# Reading a Nanobody Interface on a JAB Domain-Containing Protein

The target is a JAB domain-containing protein, and the sequence shown may be one domain of it.

Target sequence: MPQLREYLTPGEERVGFILRSGEIVEVKNVCEKPEEGFEVSGDDLLKHLPEIVGTWHTHPSGSSNLSMEDMAGFLNWPDWEHFIVGQDGVTRYVVSEGDLLVA

Starting nanobody, numbered sequentially from its first residue: QVQLVESGGGLVQAGDSLRLACAASGINFLLYALGWFRQAPGKEREYIARIMPGGGRAYYADSVKGRYTISRDNAKNTAYLQMNSLKPEDTANYYCAARSAILSRNPSDGVVYWGQGTQVTVSS

Every structure and ranking described here is computed rather than measured, so laboratory experiments could tell a different story.

## CDR3 along Phe38, Glu39 and Val40

The first variant carries two changes in CDR3, the third binding loop of the nanobody: serine 104 to glycine and asparagine 106 to arginine. It outperforms the starting design in silico and becomes the template. Ser104 packs against the target's Glu39, while Gly104 makes only glancing contact with Phe38, Glu39 and Gly73. Asn106 packs against Glu69, whereas Arg106 turns to Glu39 and forms a salt bridge with it. Neighboring Arg105 gives up its salt bridges to Glu13 and Asp70. The opposite charges of Arg106 and Glu39 probably help, but the two changes arrive together, so neither can claim the gain.

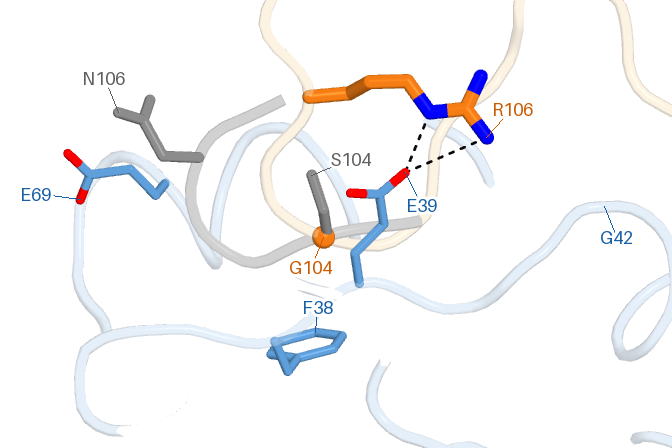
Serine 104 to glycine and asparagine 106 to arginine, near target residues Phe38, Glu39, Gly42 and Glu69; the old side chains are gray, the new ones orange and the target's residues blue. Each close-up shows one of several predicted models, with close polar atoms joined by dashes; some don't hold up in repeat predictions, and the text doesn't count them.

The next variant makes one change, leucine 103 to isoleucine, also in CDR3. Its predicted affinity is lower, and the template stays. Leu103 sits among the target's Phe38, Val40, Leu45, Gly73 and Trp77. Ile103 keeps most of that company, along with the paired backbone hydrogen bonds to Val40, and adds Trp80 while losing Gly73. In CDR1, Leu31 loses its contact with Trp77. Isoleucine is as greasy as leucine but differently branched, so the likely issue is shape rather than polarity.

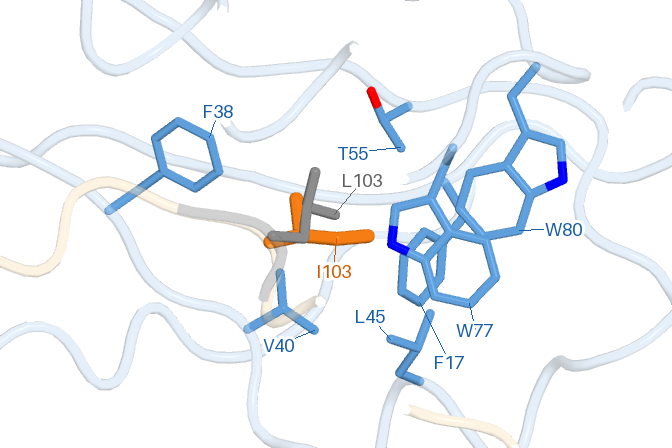
Leucine 103 to isoleucine, with target residues Phe17, Phe38, Val40, Leu45, Thr55, Trp77 and Trp80.

Two CDR3 changes come next: arginine 99 to glutamine and arginine 106 to tyrosine. This variant is a poorer predicted binder than the template, which is kept. Arg99 hydrogen-bonds to the target's Asn76, but Gln99 has no lasting contact. Arg106 packs against Glu39 and pairs with its charge, but Tyr106 only grazes it. Both changes remove a positive charge, a plausible reason for the drop, though the pair cannot say which matters more.

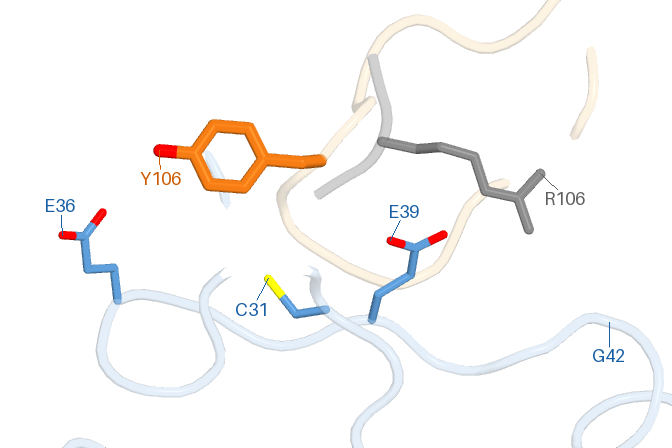
Arginine 106 to tyrosine, with target residues Cys31, Glu36, Glu39 and Gly42.

The following variant pairs a change in CDR2, the second binding loop, with one in CDR3: glycine 54 to leucine and glycine 104 to aspartate. It ranks far lower, so neither change is carried forward. Gly54 lies lightly against Trp77 and Asp79, while Leu54 packs on Leu49. Asp104 presses against Glu39, placing two negative charges close together. The backbone hydrogen bond from Gly55 to Asp79 disappears, as do the packing of Leu103 on Trp77 and of Arg106 on Glu39. Charge repulsion at Glu39 probably contributes, but the variant does not separate it from the effect of Leu54.

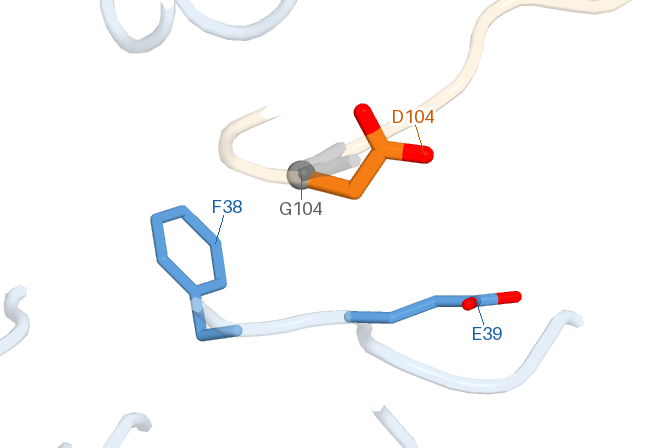
Glycine 104 to aspartate, with target residues Phe38 and Glu39.

## From the CDR1 leucines to Asn76

In CDR1, the first binding loop, a single change takes leucine 30 to phenylalanine. Predicted affinity falls sharply, and the template is unchanged. Leu30 packs on the target's Leu46. With Phe30 the model does not settle on a trustworthy placement of the nanobody, so there are no new contacts to interpret. Phenylalanine is also hydrophobic, so loss of greasy character cannot be the reason; its larger, flat ring may fit less well.

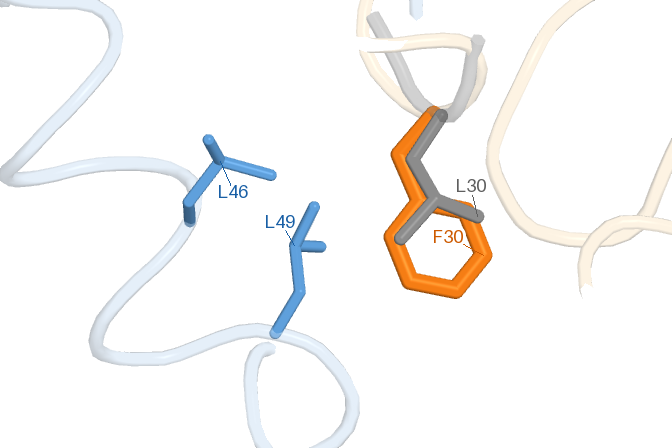
Leucine 30 to phenylalanine, with target residues Leu46 and Leu49.

The next variant has two CDR3 changes: isoleucine 102 to proline and glycine 104 to serine. It ranks about level with the template, which stays in place. Position 102 touches Asn76 through a backbone hydrogen bond, and Pro102 preserves it. Ser104 packs on Glu39 again, and Arg105 regains contacts with Glu13 and Phe38, including a salt bridge to Glu13. Against that, Ala101 loses its packing on Trp77 and Arg106 its packing on Glu39. These gains and losses may roughly cancel.

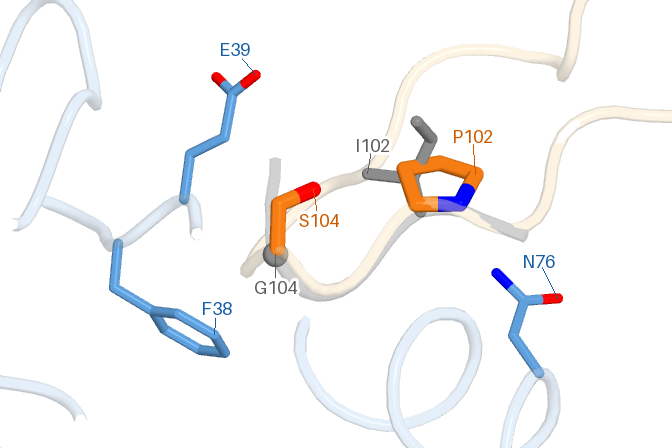
Glycine 104 to serine and isoleucine 102 to proline, with target residues Phe38, Glu39 and Asn76.

Position 102 changes alone in the next variant, isoleucine 102 to threonine. It is a better predicted binder, and Thr102 joins Gly104 and Arg106 in the template. The backbone hydrogen bond to Asn76 is the same before and after, and Leu103 actually loses packing on Leu45 and Trp77. The listed contacts therefore do not explain the improvement. They do show that the isoleucine side chain has no recorded contact with the target to lose.

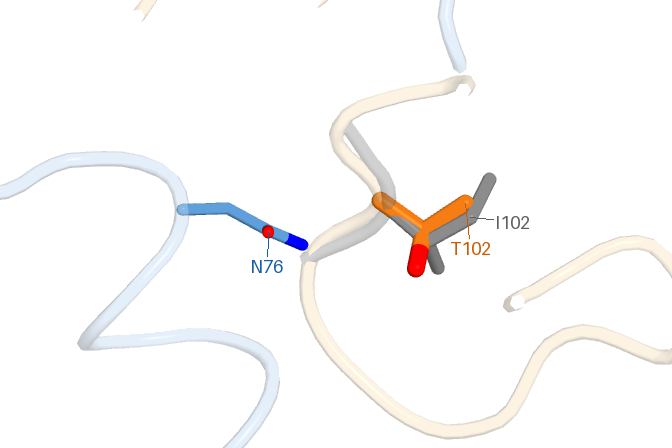
Isoleucine 102 to threonine, with target residue Asn76.

## Pro53 in CDR2 and Arg105 in CDR3

A single CDR2 change, proline 53 to glutamine, comes next. The variant underperforms the template in silico by a wide margin and is set aside. Pro53 packs on the target's Trp77, and Gln53 still does, though Leu103 loses its contact with Gly73. The contact list looks too similar to account for so large a drop. One possibility is that a polar, flexible side chain suits the broad aromatic surface of tryptophan less well than compact proline.

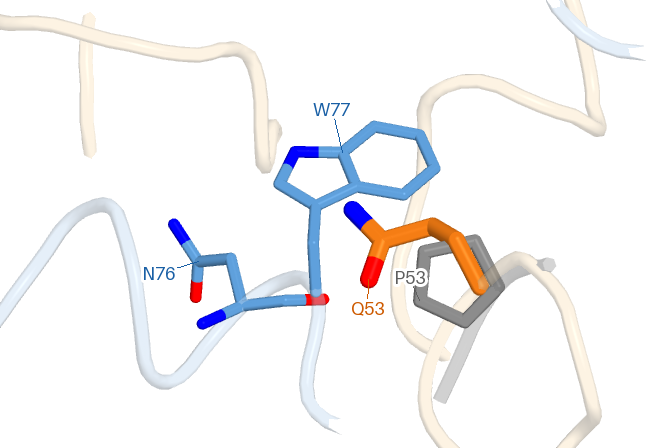
Proline 53 to glutamine, with target residues Asn76 and Trp77.

In CDR3, arginine 105 to histidine leaves the predicted ranking essentially where it was, and the template keeps its arginine. The Arg105 side chain hydrogen-bonds to the backbone of Glu36 and packs on Glu69; His105 does neither. What survives is the pairing of backbone hydrogen bonds with Phe38, and Leu103 gains packing on Leu45. Because that pairing does not depend on the side chain, it may be what lets the change pass with little effect.

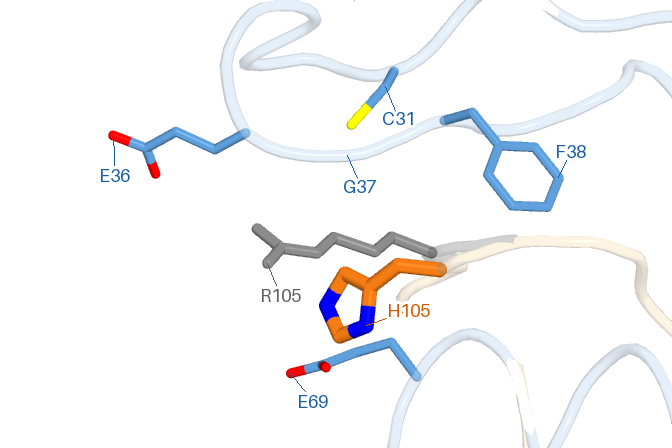
Arginine 105 to histidine, with target residues Cys31, Glu36, Gly37, Phe38 and Glu69.

## Across the three loops

Another variant combines leucine 31 to arginine in CDR1 with threonine 102 to valine in CDR3. Its predicted affinity is much lower, and the template remains as it was. Leu31 packs on Gly42, Leu45, Leu46 and Trp77. Arg31 keeps only Gly42 and Leu46, and neighboring Leu30 loses its hold on Leu46. Val102 retains the backbone hydrogen bond to Asn76. A charged side chain in this greasy patch is a likely problem, though the valine could also contribute.

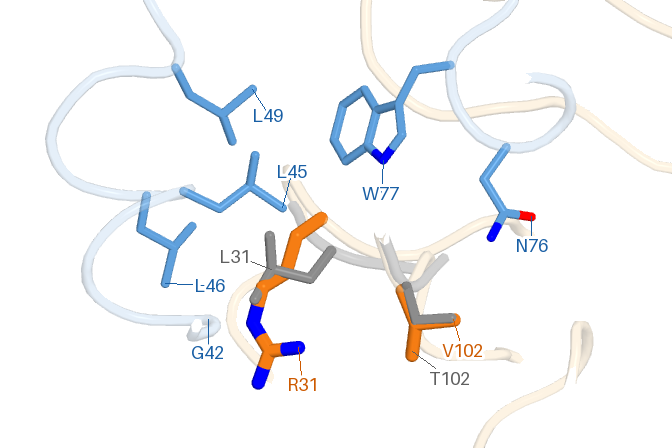
Leucine 31 to arginine and threonine 102 to valine, with target residues Gly42, Leu45, Leu46, Leu49, Asn76 and Trp77.

The next pair is leucine 30 to tryptophan in CDR1 and arginine 106 to tyrosine in CDR3. This variant ranks lower than the template, and both changes are dropped. Trp30 reaches more of the target than Leu30 does, packing on Leu46, Leu49 and Pro50. Tyr106 still packs on Glu39 but cannot form arginine's salt bridge, and Ala101 loses its contact with Trp77. More contact at position 30 evidently does not make up for the rest, although the result cannot be assigned to one change.

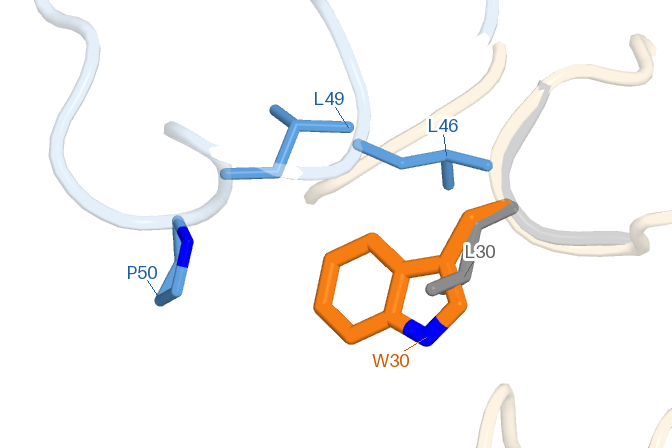
Leucine 30 to tryptophan, with target residues Leu46, Leu49 and Pro50.

Position 99 now changes alone, arginine 99 to threonine. The variant is a poorer predicted binder, so Arg99 stays. Its hydrogen bond to Asn76 is gone, and Thr99 makes no steady contact with the target; Arg105 gains packing on Glu36. Threonine is both shorter and uncharged, and either loss could lie behind the result.

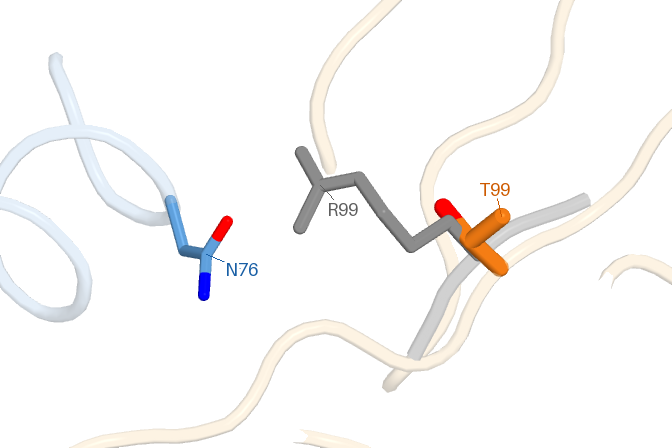
Arginine 99 to threonine, with target residue Asn76.

Next come glycine 54 to leucine in CDR2 and arginine 106 to asparagine in CDR3. Predicted affinity falls, and the template is retained. Leu54 again packs on Leu49, and Leu30 joins it there. Asn106 has no steady contact, so both the packing and the salt bridge with Glu39 are lost. Losing that charge pair is a reasonable suspect, but Leu54 may share the blame.

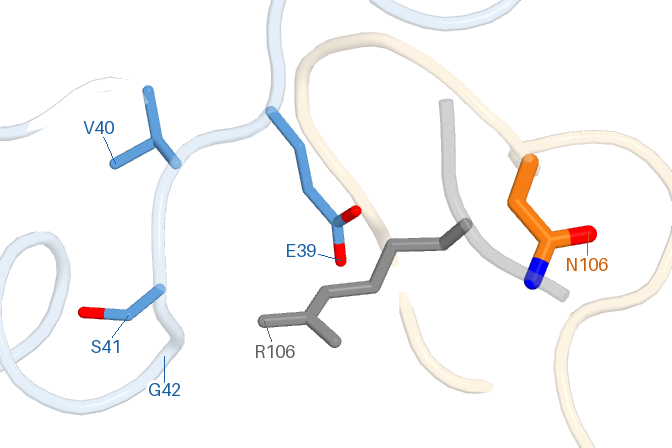
Arginine 106 to asparagine, with target residues Glu39, Val40, Ser41 and Gly42.

Arginine 99 to lysine is the next single change. It scarcely moves the predicted ranking, and the template keeps arginine. Lys99, like Thr99, has no steady contact with the target, so the missing hydrogen bond to Asn76 cannot by itself explain why threonine fares worse. Lysine does keep the positive charge and much of the length, which may be what counts here.

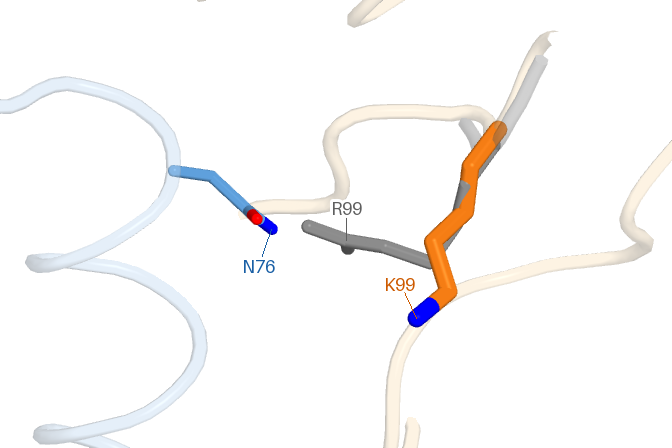
Arginine 99 to lysine, with target residue Asn76.

In CDR1, asparagine 28 to leucine gives a variant that underperforms the template in silico, and Asn28 is kept. Both side chains pack on the target's Leu46. On paper a leucine should suit a leucine, yet the prediction goes the other way, and the contacts offer no explanation.

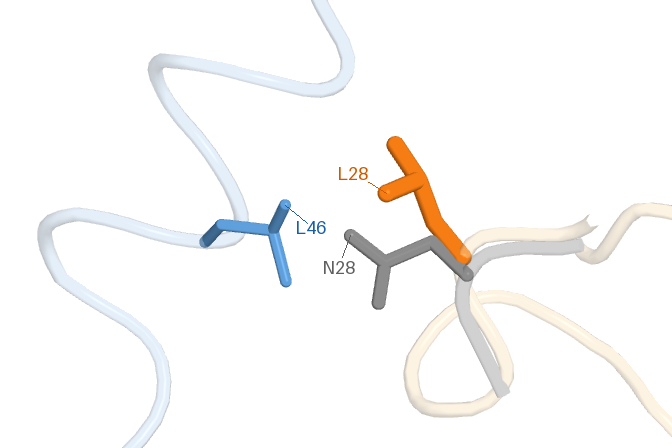
Asparagine 28 to leucine, with target residue Leu46.

## Position 102 and Gly54

Position 102 changes again, from threonine 102 to glycine. Predicted affinity rises, and Gly102 enters the template beside Gly104 and Arg106. The backbone hydrogen bond to Asn76 persists, as it does with every residue modelled here. Around it, Leu103 regains packing on Trp77 and Arg105 packs on Glu36 and Gly37, while Leu103 loses its backbone pairing with Val40. With no side chain at 102, the neighboring residues may have more freedom to settle.

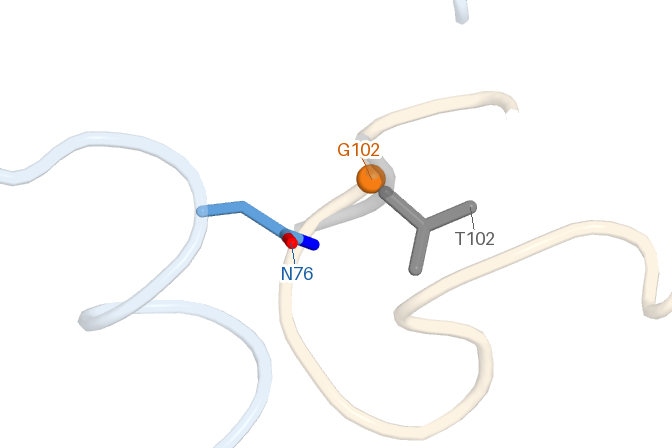
Threonine 102 to glycine, with target residue Asn76.

In CDR2, glycine 54 to valine is tested by itself. The variant ranks lower, and Gly54 remains. Val54 packs on Leu49, and Leu103 recovers its backbone pairing with Val40 and touches Thr55. However, Gly55 loses its backbone hydrogen bond to Asp79, and Leu103 loses Trp77. A bulkier residue at 54 appears to buy a new greasy contact at the expense of established ones.

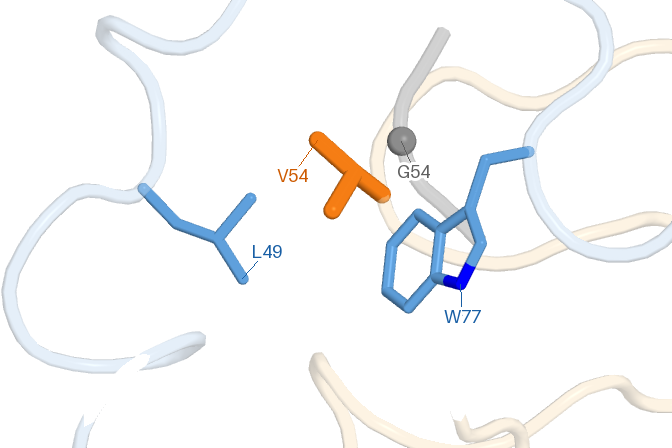
Glycine 54 to valine, with target residues Leu49 and Trp77.

The next variant changes glycine 102 to tyrosine. It is a poorer predicted binder than the template, which keeps glycine. Tyr102 still makes the backbone hydrogen bond to Asn76, and Leu103 gains Thr55. Meanwhile, Arg105 loses its packing on Glu36 and Gly37, and Arg106 its packing on Glu39. The large side chain may disturb these neighbors.

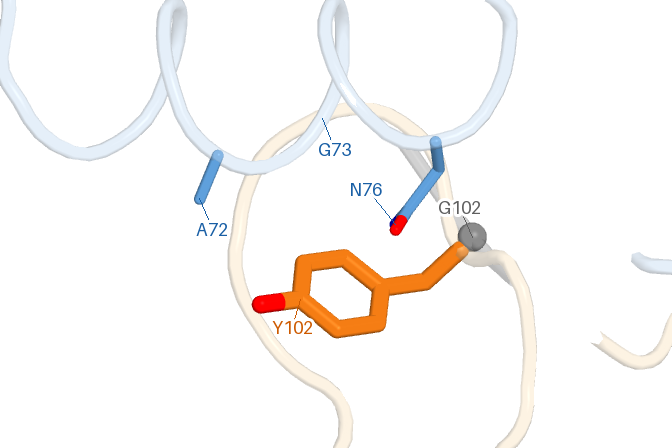
Glycine 102 to tyrosine, with target residues Ala72, Gly73 and Asn76.

## The final design

The best design overall is the template that emerges with Gly102, Gly104 and Arg106, three changes from the start, all in CDR3. It ranks far higher than the starting nanobody, and its modelled interface is a confident one.

Final nanobody: QVQLVESGGGLVQAGDSLRLACAASGINFLLYALGWFRQAPGKEREYIARIMPGGGRAYYADSVKGRYTISRDNAKNTAYLQMNSLKPEDTANYYCAARSAGLGRRPSDGVVYWGQGTQVTVSS

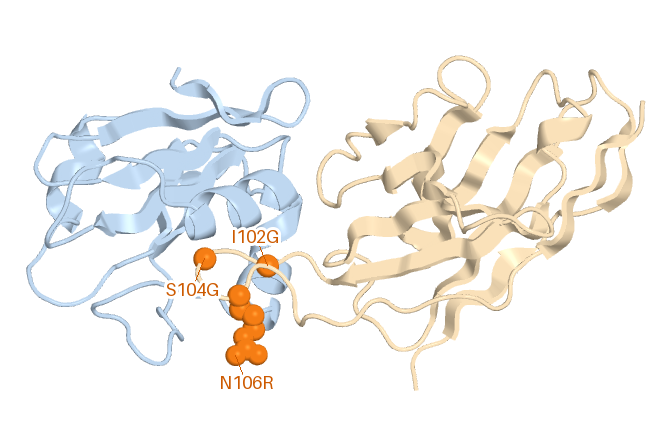
The whole final complex, with the target in pale blue, the binder in pale orange and the side chains that differ from the start as orange spheres.

## What this target wants from a binder

The predictions favor a greasy core. The binder's Leu30 and Leu31 cover the target's Leu46, with Leu31 also reaching Leu45 and Trp77, while Leu103 fills the space between Phe38, Val40, Gly73 and Trp77. Close relatives are not safe substitutes: isoleucine at 103 and phenylalanine at 30 both rank lower when tried alone. Pro53 belongs against Trp77, and glutamine there is costly. Greasiness is not a universal remedy, however, since leucine at 28 also ranks lower.

Around that core, positive charge looks useful. Arginine or lysine serves at 99, whereas threonine does not. Arginine at 106 lies beside the target's Glu39; tyrosine and asparagine there rank lower, but always alongside another change, so the preference is likely rather than isolated. Negative charge near Glu39 is best avoided, with the same caution. Position 105 tolerates histidine, perhaps because its backbone pairing with Phe38 remains. Arg57, never varied, forms a salt bridge with Asp79 in the final model.

Finally, the predictions favor small residues where the loops need room. Glycine is the best residue tried at 102, where the backbone makes the bond to Asn76 and tyrosine is a step back. Glycine also suits 54, where valine alone ranks lower and leucine does so in company. At 104, glycine and serine appear in designs of similar rank, so the choice between them remains open.